# Substitutions in a nanobody designed against the molecular chaperone Tir

The target is the molecular chaperone Tir from unclassified Verrucomicrobiota, possibly a single domain of it.

Target sequence: MITDAVQQFCQQYGLSGVSMEEGASLNLIIDSIGTLQLDHKAPHFLIGLSKKVENPYLLNARKILARAHFKEPRIKPLHAQLHDDILGFYFIFEEQEIDPSVLSNALDSLTELMSQVFESL

Starting nanobody, numbered sequentially along the chain: QVQLVESGGGLVQAGGSLRLSCAASGRTPSHNLMGWFRQAPGKERDIVAAISWSDGSTYYADSVKGRFTISRDNAKNTVYLQMNSLKPEDTAVYYCNAGKIMLKRGDYDGSWGQGTQVTVSS

In silico complex, binder last:
Amino acid sequence: MITDAVQQFCQQYGLSGVSMEEGASLNLIIDSIGTLQLDHKAPHFLIGLSKKVENPYLLNARKILARAHFKEPRIKPLHAQLHDDILGFYFIFEEQEIDPSVLSNALDSLTELMSQVFESL
Amino acid sequence: QVQLVESGGGLVQAGGSLRLSCAASGRTPSHNLMGWFRQAPGKERDIVAAISWSDGSTYYADSVKGRFTISRDNAKNTVYLQMNSLKPEDTAVYYCNAGKIMLKRGDYDGSWGQGTQVTVSS
């Protein structure tokens, strides 16, 4: 169940009592001050990581997309987005695929990719 | 388990300033984020600002950008919120939170302080 998976995922980070209903979004602050977004819109579940870029003119869209494809996890194709000065990466899952380990692996993949992009600036 | 004690709240005129303190004891590397939330009567507890222990990066809610400054003193395990240009809508109970991650809406169990009241009069 999505609700249980999200609750267990949050518990491993010390957040108890978190519930996520269908149609809800959770927005979390994570280390190095990025925003993790969990969005349950049946039949899909989105998990994305976004972070502000001080100088978006230094971003190279081709390099970012190449890194997204190269660092593809076994799970799903990775989506990338830049809106104003916010760089974001997202996975889109079918809701049946979601469990706590899928969420944790997705966060690890998103964090690694974001770190690599920021290191190359 | 981390224990958080807020202080520095009070009554202030609009346009005034206050500095809140959050003293933490028992903090571990798993409490790398420290932040301030506020809850006005009849409203939910929402994030105001956060700071990362590891690199000092900060987050501010749009409603407080340019007016509030979060800072830390690692030697004292204390986080500060300097609140300038206060407005009546800043009236709330202010809570400190520490953790590895934080929800922007503070509707969860976690390492919370007891809160300190800030009242801004017109």

All structures and changes in binding described here are computational predictions, and none has been checked by measurement.

## Round 1: S54→V + G110→L

The nanobody's S54, in CDR2, lightly brushes target D31, while G110, in CDR3, has no consistent contact with Tir. With valine and leucine in their places, computed binding goes down sharply. The variant cannot be placed reliably on the target. Valine may be a poor neighbor for a carboxylate, or the loop may need glycine's flexibility, but the pair leaves this unresolved.

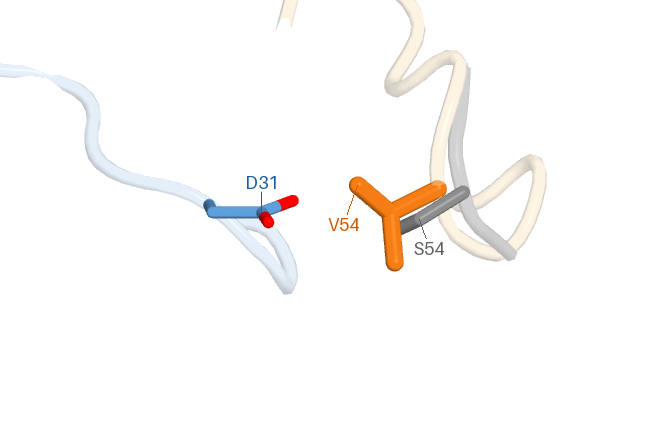
S54→V near target D31, overlaid on the earlier design's pose, with the old side chain in gray, the new one in orange and target residues in blue. Here and below, any dashes link polar atoms that lie close in one sampled model; the text follows the consensus of the predictions, so the two can differ.

## Round 2: L103→P + Y108→W

Both positions lie in CDR3, where L103 rests against target V18, L26 and L28, and Y108 against target L15. The pair is computed to be strongly unfavorable, and no dependable binding mode emerges. Proline could distort a stretch whose neighbors, M102 and K104, hydrogen-bond to Tir's backbone, though the larger tryptophan may also contribute.

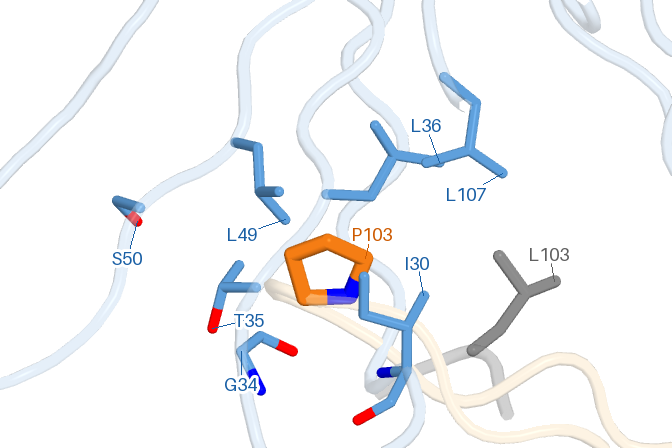
L103→P overlaid on the earlier design's pose, with target residues including I30, T35, L36 and L49.

## Round 3: L33→V + D55→Q

The nanobody's L33, in CDR1, lies against target I29, I30 and D31. Its D55, in CDR2, holds a negative charge close to that same D31. Predicted affinity falls steeply when both are replaced, and the arrangement of the complex becomes uncertain. Glutamine should remove any repulsion, so either valine is too short at 33 or the aspartate has some other value.

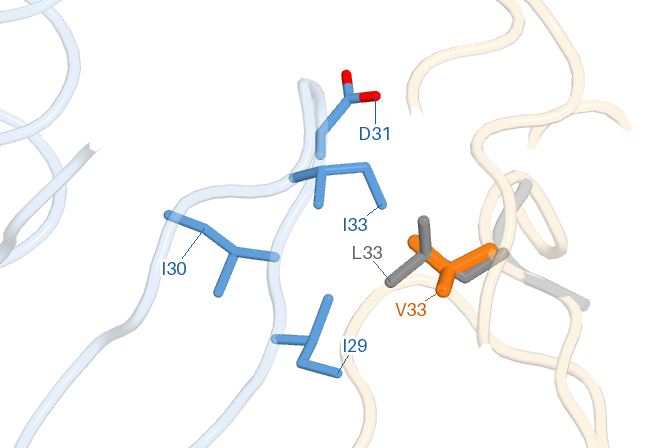
L33→V beside target I29, I30, D31 and I33.

## Round 4: L103→H + D107→H

Two histidines enter CDR3. One replaces L103, which contacts target V18, L26 and L28, and the other replaces D107, which only grazes target G17. Computed binding goes down.

H103 keeps L26 and L28 and trades V18 for L15, while H107 skims the target loop from L15 to V18. The nanobody's K100 also gains a backbone hydrogen bond with target D31. A polar ring probably suits the hydrophobic patch less well than leucine, although H107 could share responsibility.

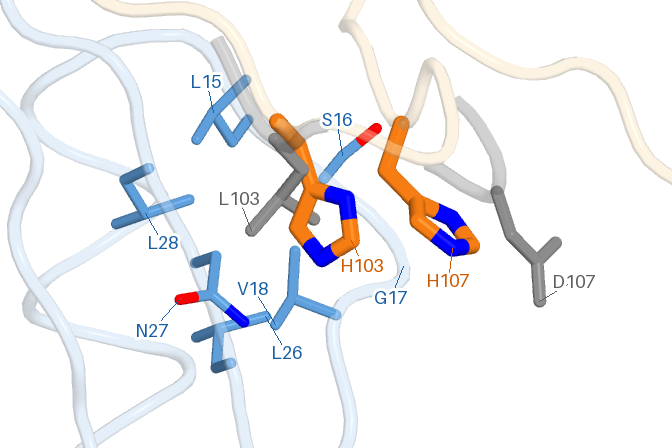
L103→H + D107→H with target L15 to V18 and L26 to L28.

## Round 5: L33→I + K104→V

L33 in CDR1 touches target I29, I30 and D31. K104 in CDR3 forms a backbone hydrogen bond with target N27 and leans against N27 and I29. With isoleucine and valine here, predicted affinity rises, and this variant becomes the best design so far.

Both new residues keep their predecessors' contacts, while the nanobody's S57 loses target I33 and its L103 loses target V18. The contacts therefore do not explain the gain. Valine favors an extended backbone and may steady the pairing with Tir's strand, but neither substitution can be credited alone.

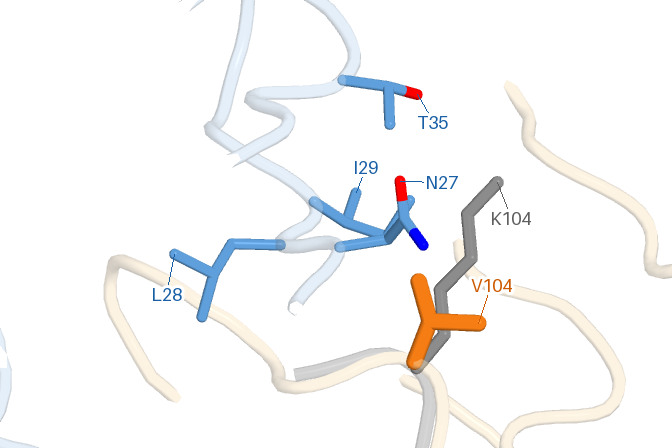
K104→V beside target N27, L28, I29 and T35.

## Round 6: V104→P

The newly installed V104 hydrogen-bonds through its backbone to target N27 and contacts N27 and I29. Proline here is computed to be highly unfavorable, leaving no reliable model of the complex. Unlike lysine and valine, proline has no backbone NH to donate and fits poorly within a strand, so it probably disrupts the pairing.

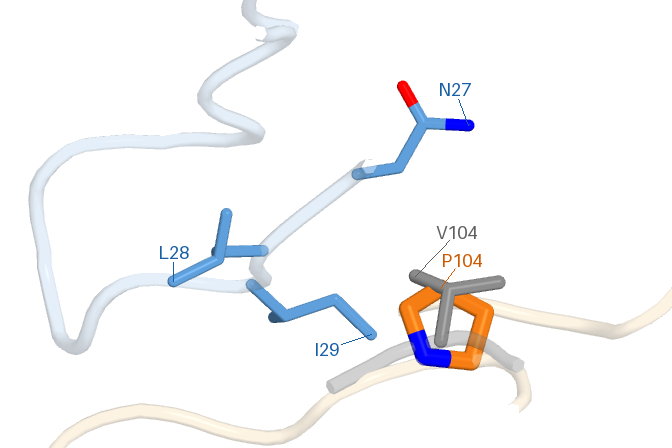
V104→P next to target N27, L28 and I29.

## Round 7: I101→D

I101 in CDR3 nestles among target Y13, L15, L28 and I30. On changing it to aspartate, computed binding goes down by a wide margin, and the nanobody has no well-defined position on Tir. The likely cost is twofold: hydrophobic contact is lost, and a charge must give up its water to enter a largely nonpolar site.

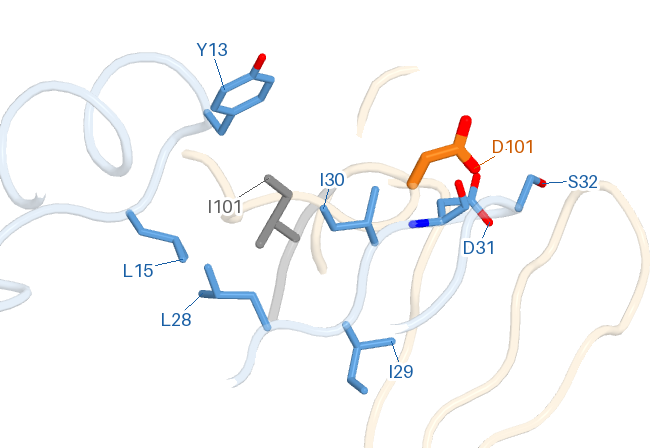
I101→D overlaid on the earlier design's pose, among target residues including Y13, L15, L28 and I30.

## Round 8: S52→T + L103→I

S52 in CDR2 hydrogen-bonds to target D31, and L103 in CDR3 sits against target L26 and L28. Each substitution keeps the residue's chemistry but puts a branch next to the backbone. Predicted affinity falls sharply, with no trustworthy placement for the variant. Shape evidently matters at one or both sites, though this round cannot say which.

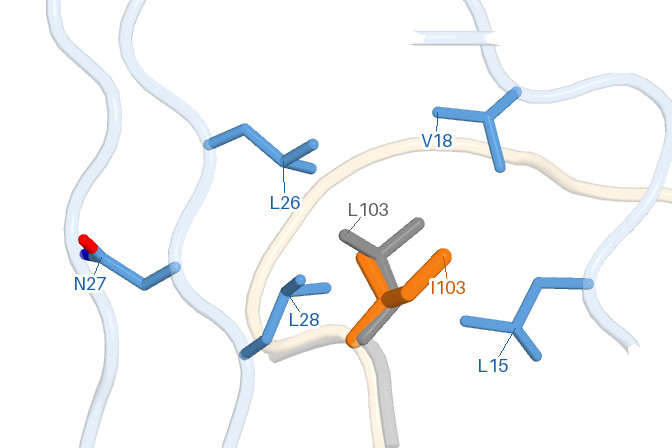
L103→I with target L15, V18, L26, N27 and L28.

## Round 9: I33→R

The nanobody's I33, in CDR1, contacts target I29, I30 and D31. Arginine in its place is computed to be very unfavorable. R33 forms a salt bridge with D31 and still touches I29, but loses I30. An ion pair has to repay the cost of stripping water from both charges, and this one apparently does not make up for replacing a compact hydrophobic side chain.

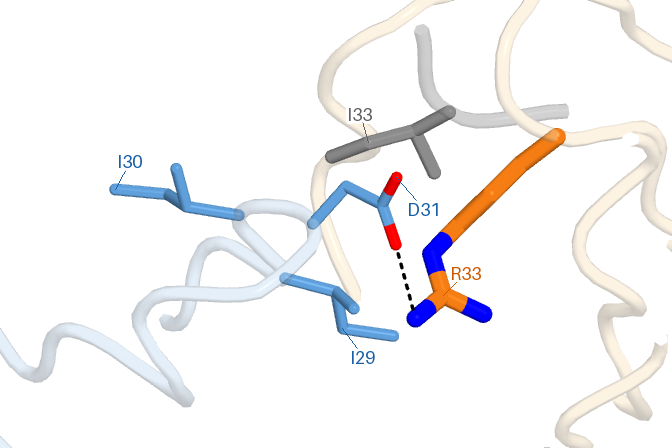
I33→R facing target I29, I30 and D31.

## Round 10: D109→T

D109 in CDR3 lies against target S16 and shares a backbone hydrogen bond with it. With threonine, predicted affinity is essentially unchanged, and the best design so far keeps its aspartate. T109 makes the same contacts, which suggests that this position works mainly through its backbone and does not need a charge.

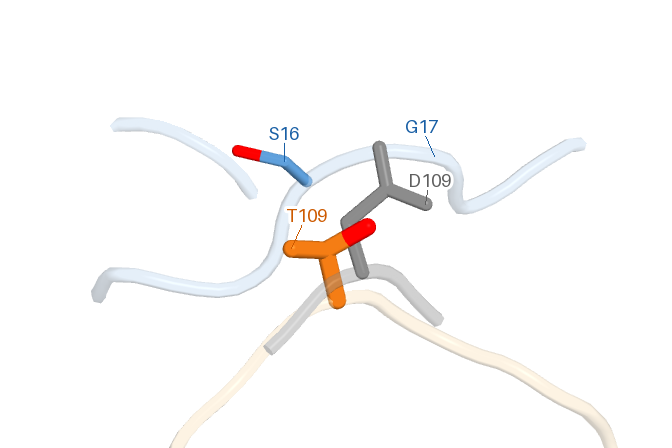
D109→T alongside target S16 and G17.

## Round 11: D55→I

D55 in CDR2 sits close to the like-charged target D31. When it becomes isoleucine, computed binding goes down steeply. I55 makes only glancing contact with target S32, and the nanobody's I33 loses its contact with target I29.

Aspartate often stabilizes tight turns, so it may help shape CDR2 in a way that outweighs the repulsion. That would also fit round 3, where glutamine replaced it as part of a pair.

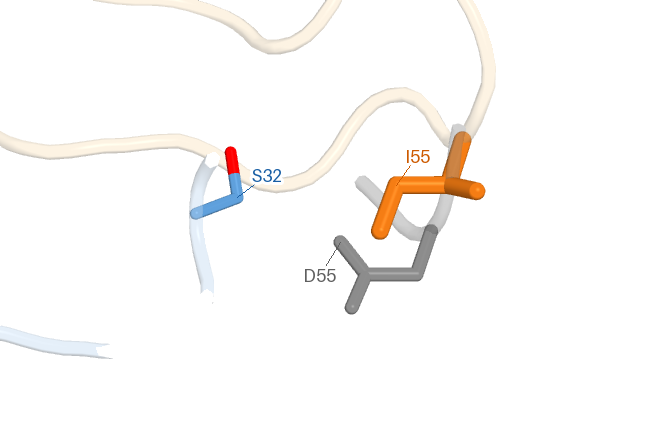
D55→I near target S32.

## Round 12: S54→T

In the best design so far, S54 of CDR2 hydrogen-bonds to target S32. Threonine is computed to be favorable and is carried forward, joining I33 and V104 in the nanobody.

T54 hydrogen-bonds to target D31 instead, while the nanobody's I33 loses contact with target I30. The added methyl group may orient the hydroxyl toward the carboxylate, a strong acceptor. Valine, tried within a pair in round 1, has a similar shape but cannot make this bond.

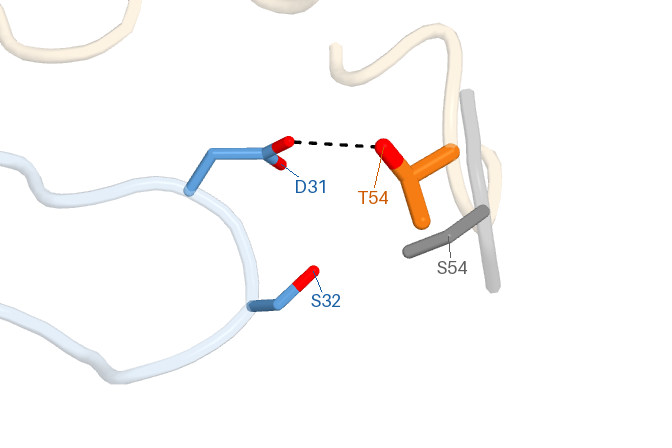
S54→T with target D31 and S32.

## Round 13: S52→N + Y108→W

S52 in CDR2 donates a hydrogen bond to target D31, and Y108 in CDR3 covers target L15. Enlarging both makes predicted affinity fall a long way.

N52 still bonds to D31 and also reaches target I33, and W108 stays on L15. The nanobody's I33 regains target I30, and its V104 picks up target L28. However, T54 loses its bond to D31, and D55 no longer lies near that residue. Asparagine may be displacing CDR2, though the tryptophan's share is unknown.

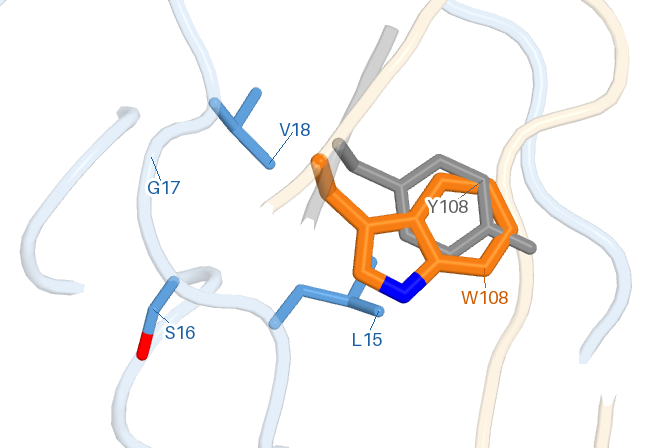
Y108→W beside target L15, S16, G17 and V18.

## Round 14: V104→I + Y108→R

Within CDR3, V104 pairs with the backbone of target N27 and touches N27 and I29, while Y108 rests on target L15. Computed binding goes down greatly for this combination.

I104 preserves valine's contacts and the nanobody's D109 gains one with target G17, but R108 finds no stable partner. Losing the aromatic cover over L15 is the likelier cause, although the extra bulk at 104 is not tested separately.

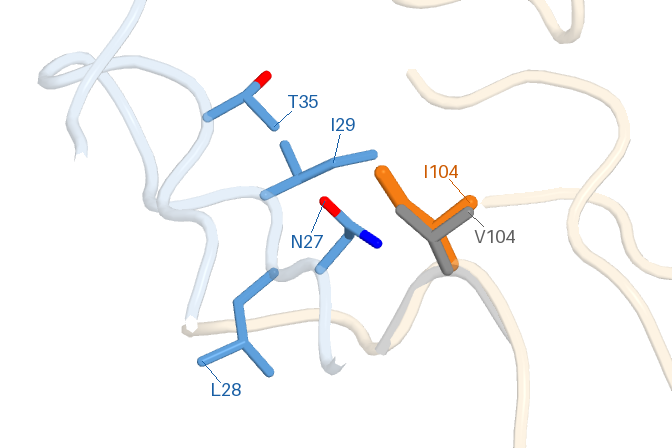
V104→I next to target N27, L28, I29 and T35.

## Round 15: K100→V + D109→A

In the best design so far, both of these CDR3 residues make backbone hydrogen bonds: K100 with target D31, and D109 with target S16, which it also lies against. The pair is computed to be strongly unfavorable, and no convincing complex results. Valine and alanine can both form backbone bonds, so the earlier contacts offer little explanation. A change in the shape of CDR3 is one possibility.

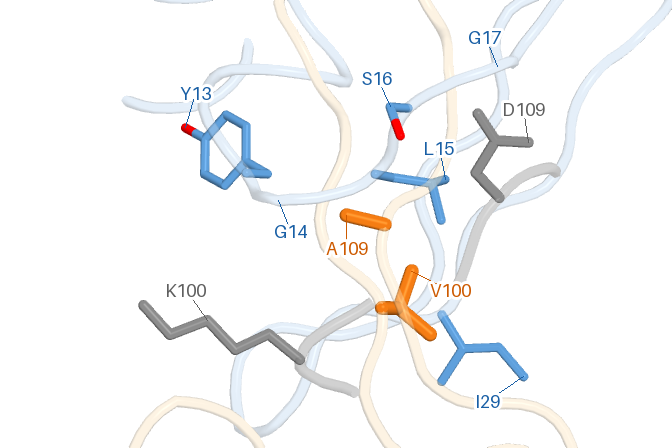
K100→V + D109→A overlaid on the earlier design's pose, with target Y13 to G17 and I29.

## Round 16: S52→T

Threonine now replaces S52 on its own, at the CDR2 position that hydrogen-bonds to target D31. Predicted affinity falls.

T52 merely brushes D31. The nanobody's T54 gains a hydrogen bond to target S32, its I33 regains target I30, and D55 moves away from D31, but these shifts do not compensate. Together with the asparagine variant, this suggests that the site suits serine's small size. Threonine may thus account for part of the loss in round 8.

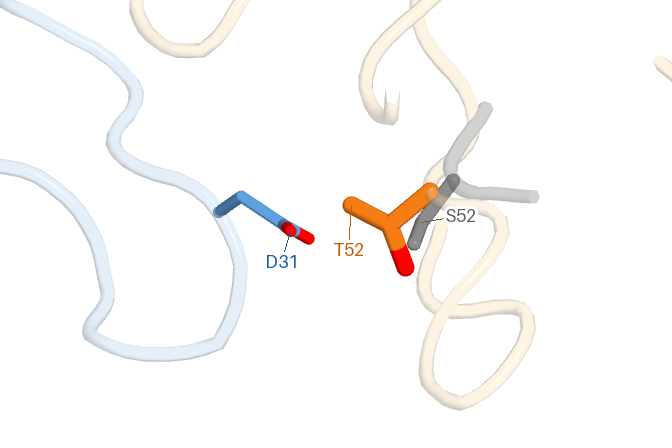
S52→T near target D31.

## Round 17: K100→R + Y108→W

K100 makes a backbone hydrogen bond with target D31, and Y108 contacts target L15. With both CDR3 substitutions, computed binding stays about level, so neither is kept.

R100 retains the backbone bond and adds contact with target Y13, W108 remains on L15, and the nanobody's D55 is no longer close to D31. Unless arginine masks a cost, tryptophan is tolerated at 108. That points toward L103→P and S52→N as the main liabilities in rounds 2 and 13.

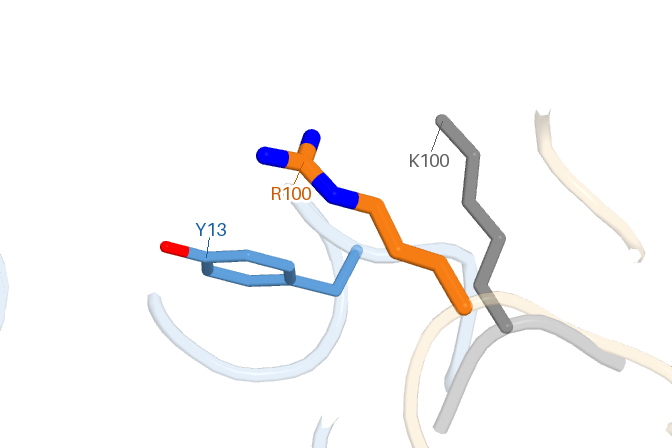
K100→R beside target Y13.

## Round 18: I33→L + Y59→L

By now the nanobody's I33, in CDR1, contacts only target D31, while Y59 in CDR2 rests against target I29. With leucine at both positions, computed binding goes up, and both substitutions are kept.

L33 touches I29 as well as D31, and L59 maintains the contact with I29. The two leucines may fit around this hydrophobic side chain better, though their contributions cannot be separated. Position 33 returns to its starting residue, which hints that valine at 104 is the useful part of round 5.

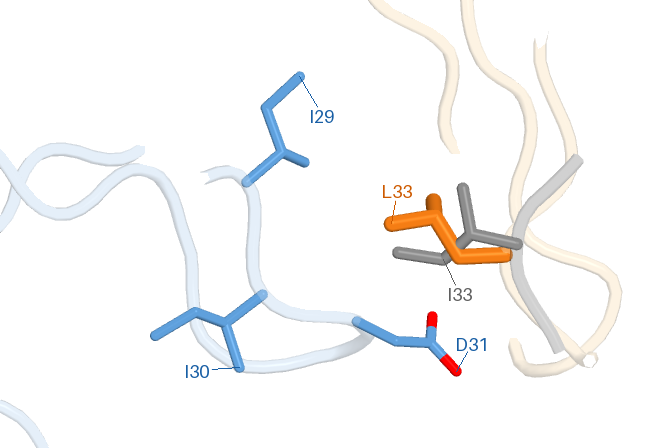
I33→L with target I29, I30 and D31.

## The resulting design

The best design overall comes from round 18 and differs from the start by S54→T + Y59→L + K104→V. Its predicted affinity is far higher than that of the starting nanobody, and its interface is modelled with moderate confidence.

Final sequence: QVQLVESGGGLVQAGGSLRLSCAASGRTPSHNLMGWFRQAPGKERDIVAAISWTDGSTLYADSVKGRFTISRDNAKNTVYLQMNSLKPEDTAVYYCNAGKIMLVRGDYDGSWGQGTQVTVSS

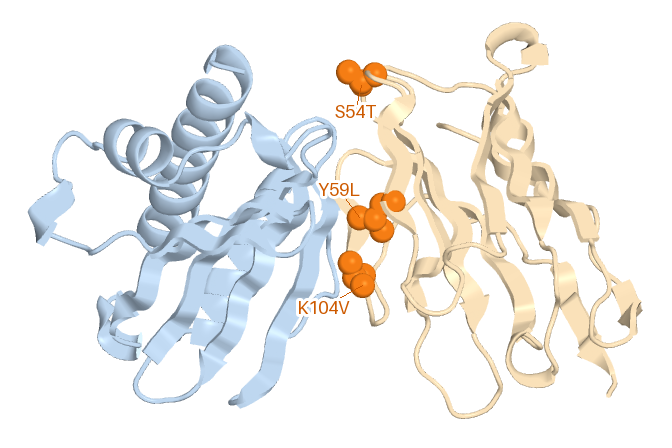
The whole final complex, with Tir in pale blue, the nanobody in pale orange and side chains that differ from the start as orange spheres.

## What this target wants from a binder

The predictions favor a CDR3 that runs along Tir's strand, with the backbones of nanobody K100, M102 and V104 bonded to target D31, I29 and N27, respectively. Nanobody D109 adds a backbone bond to target S16, where threonine does about as well. Valine suits position 104, and proline is best kept out of this stretch.

Hydrophobic side chains carry the neighboring surface. The models favor isoleucine at 101 against target Y13, L15, L28 and I30, leucine at 103 against target L26 and L28, and an aromatic ring at 108 over target L15. Leucines at nanobody positions 33 and 59 work together around target I29.

At target D31, the predictions prefer small hydroxyl donors, with serine at 52 and threonine at 54. They argue against a larger residue at 52, aspartate at 101, arginine at 33 despite its salt bridge, and isoleucine at 55 despite its removal of a like-charge pair.